A lysine projecting from a loop, just past an exposed strand edge, was the most distinctive residue of this site on a cupin domain-containing protein from Chryseobacterium. The binder was a 71-residue minibinder. All structures and outcomes here came from computer prediction, and real binding may differ.

Target sequence: MTLLKTTKSWDGTVYPAYPTTQPEISVLKIAVPPNKALDWHKHPVINAAYVEKGEIQVERKEDGKTQWIRKGEVLPEMVNMGHRGKTGDKGVTFIVFYSGTPDTPLSEPVK

Starting binder: GIIKRLEPGVYEYEDDNGNKYIVTITFDEEDNLYLVDVLKVSDGSEISVYIESGDITDEEIVRAAIEMVQS

Backbone model:
């Protein structure tokens, strides 16, 4: 079963090319408590999130466009675009695969 | 479970079975995430987990980290 095969993030934007420098893969297990609107942030690296438990809504800052991700689904997350997660009563636990480099942070705050 | 603050960013959690955990919260400024270390007092085992940044209290962070470690 294919969980994700895409050239685009969830909002329809085509992903940038992979870096040509030293790759560094990071895989993080992350939780968010129930009923939270998280801080705005952006990812400078291509990443995808698998939801292991619960569900989360991703909101794009620019225009408020949203996408739900639920247990067992994979979200192709945006690159260099401001967004935040919002949780309902279940909260969420997800695993994120980041395709980055040693010189690039996984996440940056957005004002 | 009962949460007791030991010092800033460091908590003791006691579950309903009497198991005690030392929970240490550090903000990872490079990656914009809470890094939470959970030490089980009885055997010294330690697991680190991440919590998303946001308007989240230390108590909520402790409970979320314990839930993820115990699941």
């Amino acid at each position: 079963m294919t969980l994700l095969k895409t050239t685009k993030s969830w909002d329809g934007t085509v992903y940038p090319a992979y870096p040509t420098t030293q790759p560094e893969i990071s895989v993080l297990k992350i939780a968010v408590p129930p009923n939270k609107a998280l801080d705005w942030h952006k990812h400078p690296v291509i990443n995808a999130a698998y939801v292991e438990k619960g569900e989360i809504q991703v909101e794009r800052k620019e225009d408020g466009k949203t996408q739900w991700i639920r247990k067992g689904e994979v979200l192709p997350e945006m690159v260099n675009m401001g967004h935040r997660g919002k949780t309902g009563d279940k909260g969420v636990t997800f695993i994120v695969f980041y395709s980055g480099t040693p010189d690039t942070p996984l996440s940056e705050p957005v004002k | 479970g009962i949460i007791k603050r030991l010092e800033p960013g460091v908590y003791e959690y006691e579950d309903d079975n009497g198991n005690k955990y030392i929970v240490t919260i550090t903000f990872d400024e490079e990656d914009n995430l809470y890094l939470v270390d959970v030490l089980k007092v009885s055997d010294g085992s330690e697991i680190s987990v991440y919590i998303e940044s946001g308007d989240i209290t230390d108590e909520e962070i402790v409970r979320a980290a314990i839930e993820m470690v115990q699941s």

That lysine, the target's Lys36, began in a salt bridge with binder Glu60, while binder residues 50 to 52 ran along the target strand around Ala31. Every mutation below was made in the binder.

Round 1 put alanine in place of Gly54 and aspartate in place of Glu60, and came out behind the starting design in the prediction. Gly54 had hydrogen-bonded through its backbone to target Asp39, and Glu60 had paired with target Lys36. A stiffer loop or a shorter acid could have disturbed these contacts, but the variant could not be placed reliably enough to tell.

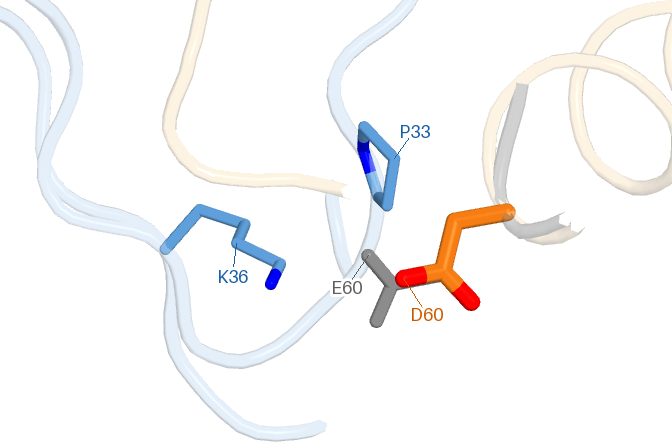
Aspartate in place of Glu60 near target Pro33 and Lys36, overlaid on the earlier pose, with the old side chain gray, the new one orange and target residues blue. Dashes in these pictures mark polar contacts in a single prediction; some don't hold up in repeat predictions, and the text doesn't count them.

Round 2, with asparagine in place of Asp31 and proline in place of Ser53, was superior by the score and became the running best. Residue 31 still lay against target Leu106 and hydrogen-bonded to its backbone, and residue 53 kept its backbone bond to target Asp39. Removing a charge or stiffening the loop may have helped, though the contacts showed no difference.

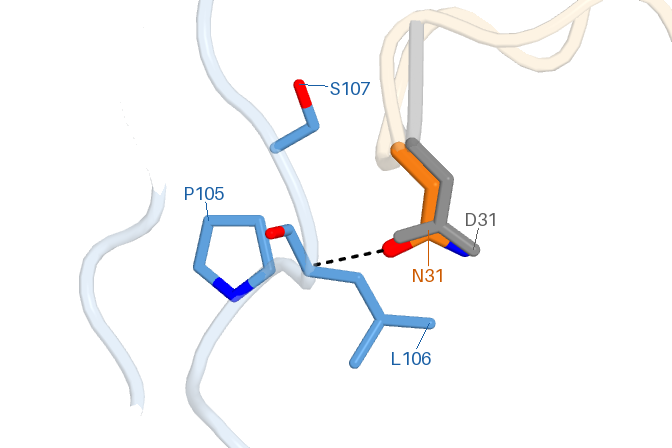
Asparagine in place of Asp31, with target Pro105, Leu106 and Ser107.

Aspartate in place of Asn31 and glutamine in place of Tyr50 were together predicted to be very harmful in round 3. No dependable binding geometry emerged. Tyr50 had covered target Leu28 and Ile30, a greasy surface that probably suited a polar amide poorly, although the restored charge at 31 could also have contributed.

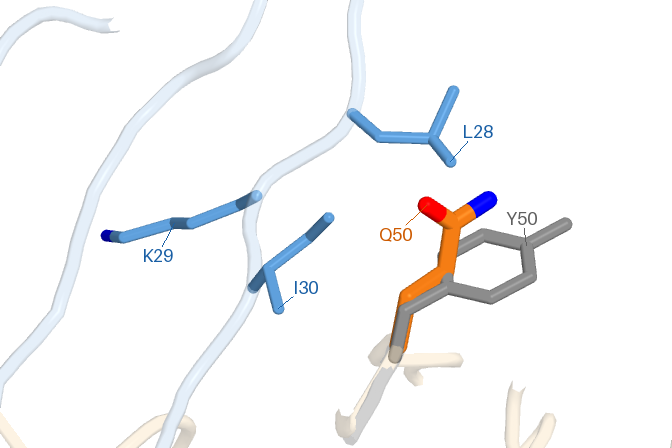
Glutamine in place of Tyr50, overlaid on the earlier pose, with target Leu28, Lys29 and Ile30.

Round 4 tried aspartate in place of both Glu30 and Glu67, and finished level with the running best. Either acid at 30 only grazed target Pro105 and Ser107, and the shorter Asp67 still reached target Lys53 for a salt bridge.

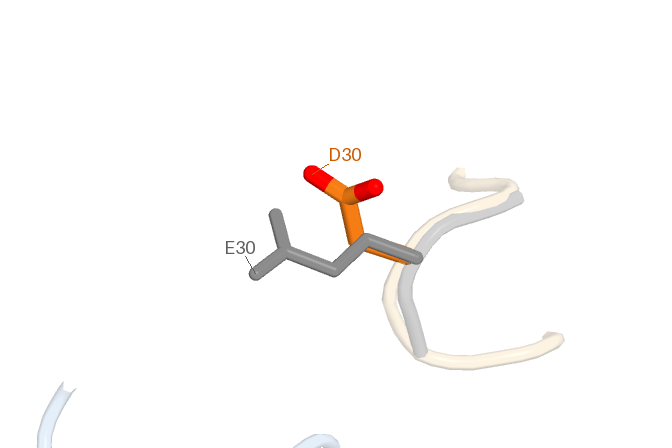
Aspartate in place of Glu30, with no target residue near enough to draw.

With phenylalanine in place of Glu30 and proline in place of Glu52, round 5 came out far ahead in the prediction, and both mutations were kept. Where the acid had hardly made contact, Phe30 rested on target Thr104 and Pro105. Pro52 met the same target residues as the glutamate, Ile30, Val32 and Leu38, but brought no charge into that hydrophobic patch. Either change could plausibly have driven the gain.

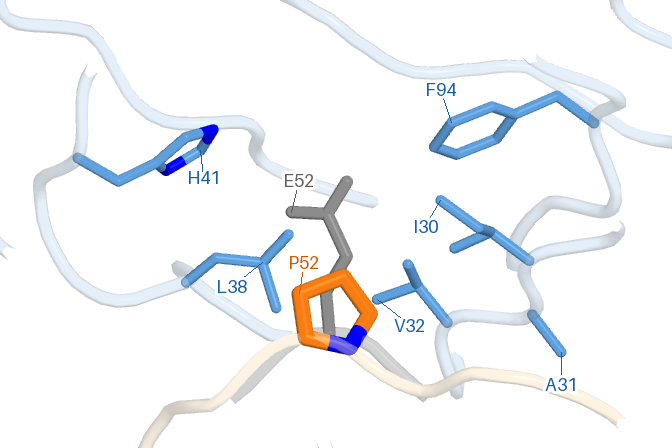
Proline in place of Glu52, among target Ile30, Ala31, Val32, Leu38, His41 and Phe94.

Round 6 brought valine in place of Ile51 and alanine in place of Met68, a pair predicted to be helpful and carried forward. Val51 brushed target Pro33 as well as Ala31. Ala68 kept the methionine's contact with target Thr93 but gave up Lys29 and Ala31. Smaller side chains may have let the binder settle more comfortably, but the contacts alone did not explain the improvement.

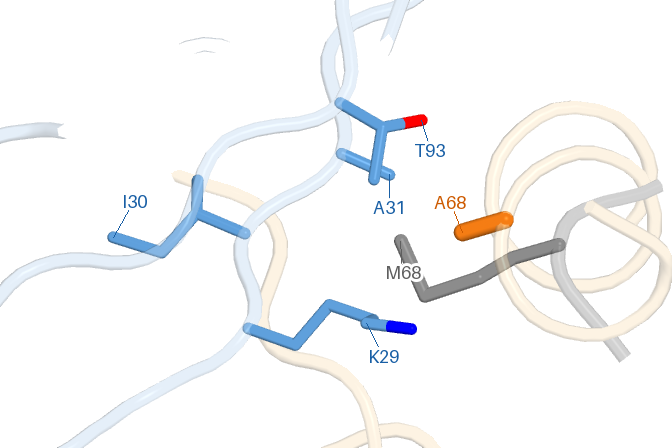
Alanine in place of Met68, with target Lys29, Ile30, Ala31 and Thr93.

Histidine in place of Leu35 and valine in place of Ile56 were predicted to be harmless in round 7, and the running best stayed. Position 35 had no lasting contact either way, and valine covered target Pro33 and Lys36 as isoleucine had.

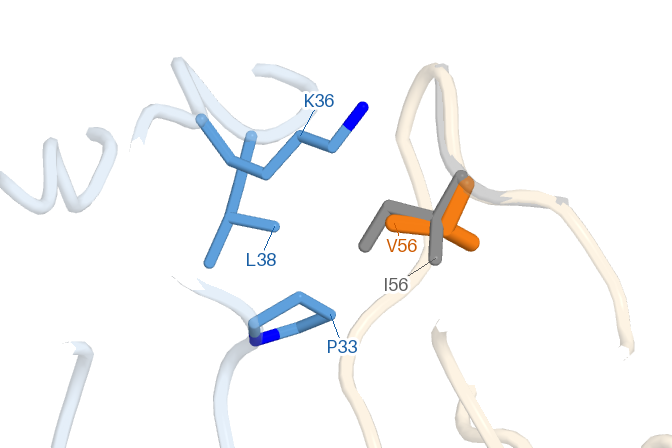
Valine in place of Ile56, with target Pro33, Lys36 and Leu38.

Round 8, lysine in place of Phe30 with alanine in place of Pro52, was inferior by the score. Lys30 found the backbone of target Pro102 and stayed on Pro105 but left Thr104. Ala52 gained a backbone bond to target Ala31, yet of the hydrophobic trio it reached only Leu38. Binder Leu33 and Tyr50 picked up target Ile30, while Glu67 and Ala68 lost their partners. The new hydrogen bonds apparently did not repay these losses.

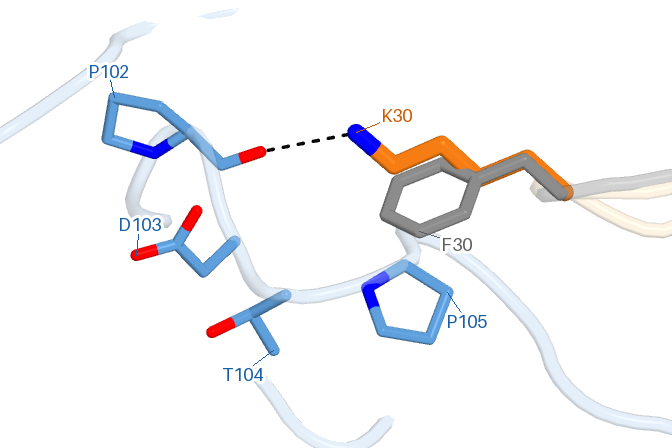
Lysine in place of Phe30, beside target Pro102, Asp103, Thr104 and Pro105.

In round 9, leucine in place of Tyr50 and serine in place of Glu60 fell far behind in the prediction. Leu50 lay on target Ile30 and Leu38 instead of Leu28, and lost the backbone bond to Lys29. Ser60 held neither target Pro33 nor Lys36. The salt bridge to target Lys53 also vanished, suggesting that the whole binder had shifted.

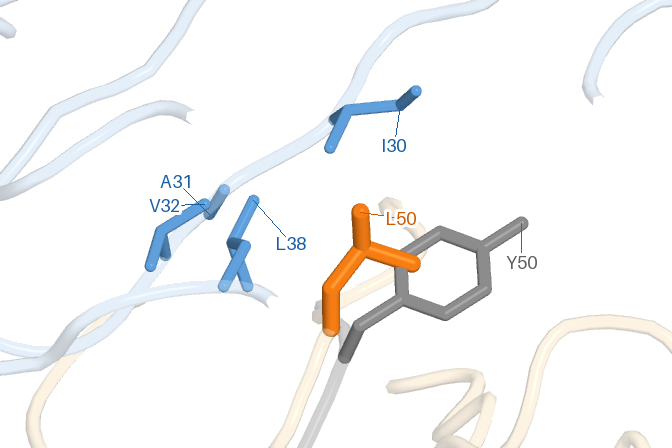
Leucine in place of Tyr50, with the old binder overlaid on the new pose, near target Ile30, Ala31, Val32 and Leu38.

Lysine in place of Arg5 and phenylalanine in place of Asn32 made no real difference by the score in round 10. Position 5 remained out of steady contact. Phe32 added target His41 to the asparagine's contacts with Ser107, Glu108 and Pro109, without evident benefit.

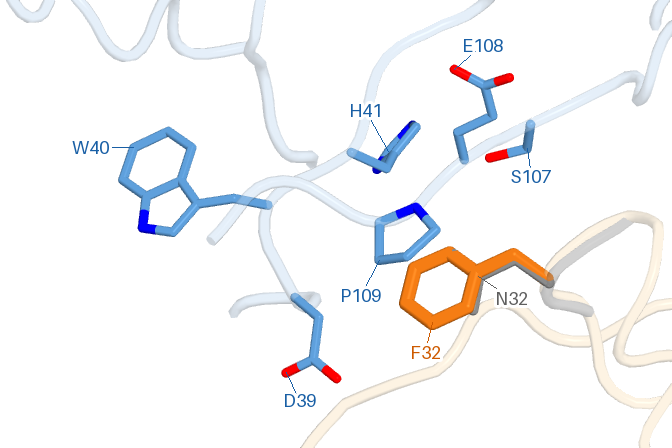
Phenylalanine in place of Asn32, with target Asp39, Trp40, His41 and Ser107 to Pro109.

Round 11 paired phenylalanine in place of Asn32 with leucine in place of Glu46, and was predicted to be neutral. The ring again reached target His41, and neither residue at 46 engaged the target. Binder Pro53 gained packing against target Asp39, while Ala68 slipped off target Thr93.

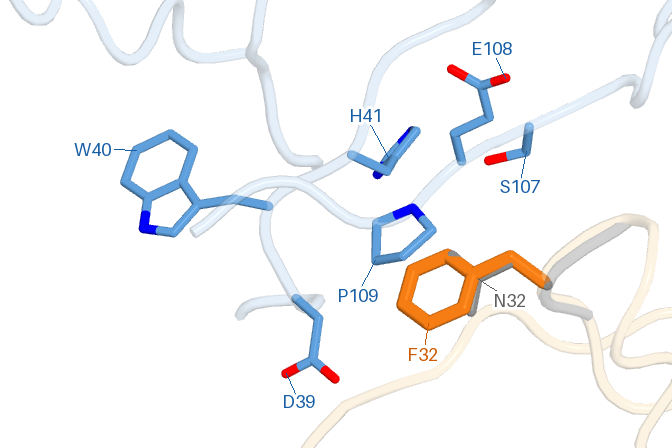
Phenylalanine in place of Asn32 in this variant, near target Asp39, His41 and Ser107 to Pro109.

Threonine in place of Tyr50 and aspartate in place of Gly54 made round 12 markedly inferior by the score. Thr50 kept the strand pairing and added a hydrogen bond to the backbone of target Lys29, but left Leu28 uncovered. Asp54 pressed on target Leu38, an unpromising neighbor for a charge. Binder Ile56 and Glu60 also lost packing on target Lys36 and Pro33, respectively.

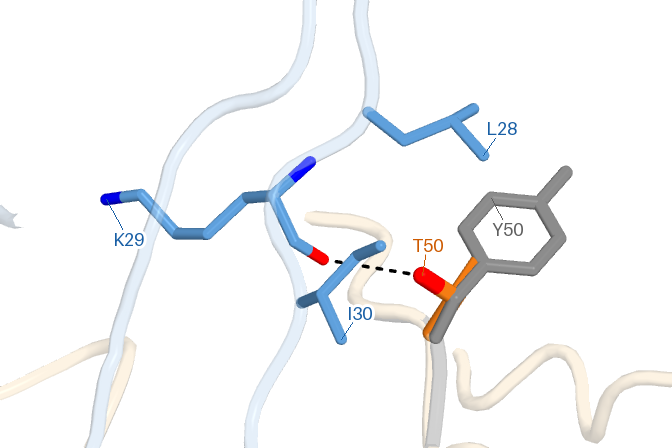
Threonine in place of Tyr50, with target Leu28, Lys29 and Ile30.

Round 13 used glutamate in place of Asn31 and glutamine in place of Pro52, and came out far behind in the prediction. Both kept the old contacts, Gln52 added a backbone bond to target Ala31, and binder Ile56 lost target Pro33. So small a change in contacts hardly explained the drop; the added charge or the loss of proline's rigidity may have mattered.

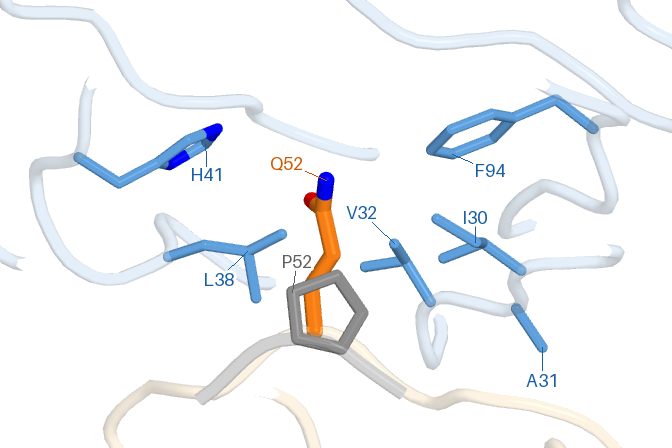
Glutamine in place of Pro52, among target Ile30, Ala31, Val32, Leu38, His41 and Phe94.

Leucine in place of Asn31 and phenylalanine in place of Glu60, in round 14, were predicted to be very harmful. Leu31 still touched target Leu106 but lost the hydrogen bond to its backbone. Phe60 only skimmed target Pro33 and could not form the Lys36 salt bridge. Binder Phe30 also came off target Thr104 and Pro105, and a new bond from binder Gln70 to target Lys53 evidently did not compensate.

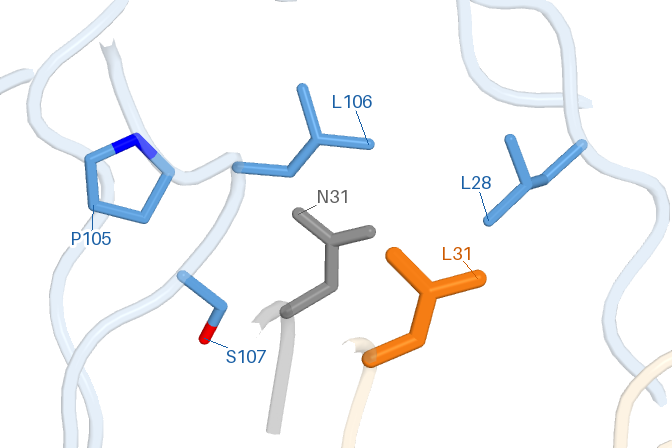
Leucine in place of Asn31, with target Leu28, Pro105, Leu106 and Ser107.

For round 15, leucine in place of Phe30 and isoleucine in place of Tyr50 proved inferior by the score. Leu30 made only glancing contact with target Pro105 and Ser107. Ile50 kept the strand pairing and touched target Leu28 and Ile30, but binder Asn32, Val49 and Ala68 each lost a contact. Branched side chains seemed imperfect substitutes for one or both rings.

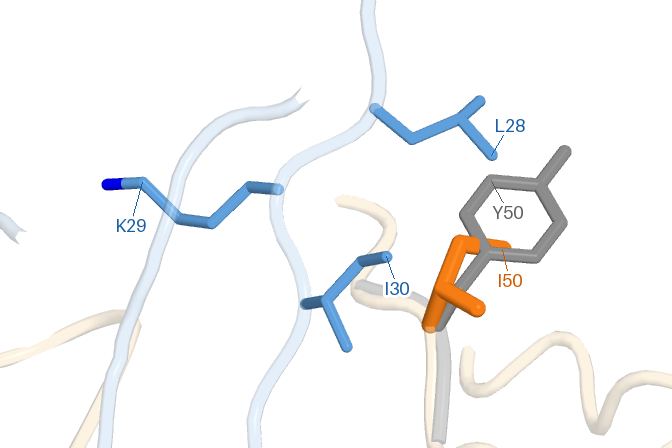
Isoleucine in place of Tyr50, with target Leu28, Lys29 and Ile30.

Round 16, tyrosine in place of Asn32 and aspartate in place of Glu67, came out even in the prediction. Tyr32 added packing on target Asp39 and His41 and a hydrogen bond to Asp39. Asp67 kept the salt bridge to target Lys53 with less packing. As before, extra contact at 32 brought no apparent gain.

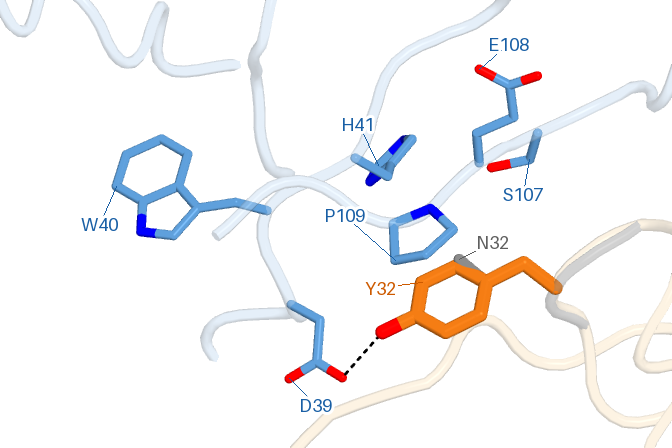
Tyrosine in place of Asn32, with target Asp39, Trp40, His41 and Ser107 to Pro109.

The best design overall was that of round 6, carrying Phe30, Asn31, Val51, Pro52, Pro53 and Ala68. It was far superior to the start by the score, with a confidently predicted interface.

Final binder: GIIKRLEPGVYEYEDDNGNKYIVTITFDEFNNLYLVDVLKVSDGSEISVYVPPGDITDEEIVRAAIEAVQS

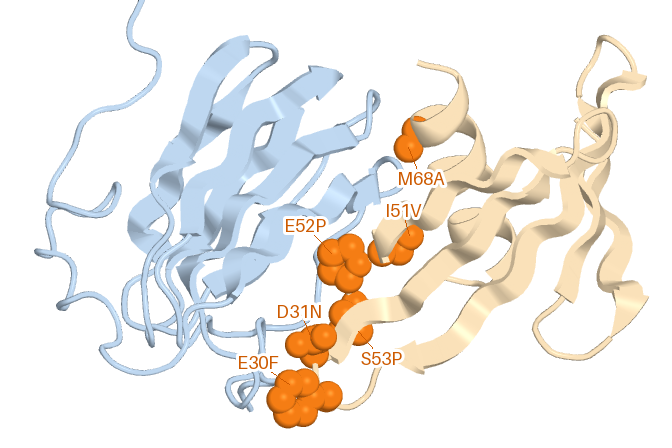
The final complex, with the target pale blue, the binder pale orange and side chains that differ from the start as orange spheres.

Since mutations came in pairs, preferences at single positions remained inferences. The predictions favored a binder strand paired with target Lys29 and Ala31, with tyrosine at 50 over target Leu28 and proline at 52 against target Ile30, Val32 and Leu38. Proline and glycine suited the following loop positions, 53 and 54. Along the target's Thr104 to Leu106, the predictions favored an aromatic ring at binder position 30 and a neutral hydrogen-bonding amide at 31.

Around the target's lysines, they favored glutamate at 60 and a branched hydrophobic residue at 56 for Lys36, and either acid at 67 for Lys53. Small residues sufficed at 51 and 68, and position 32 accepted rings without reward. The changes to avoid, as modelled, were replacing Tyr50 or Glu60, giving up Phe30 or Pro52, adding a side chain at 54, and putting an acid or leucine at 31.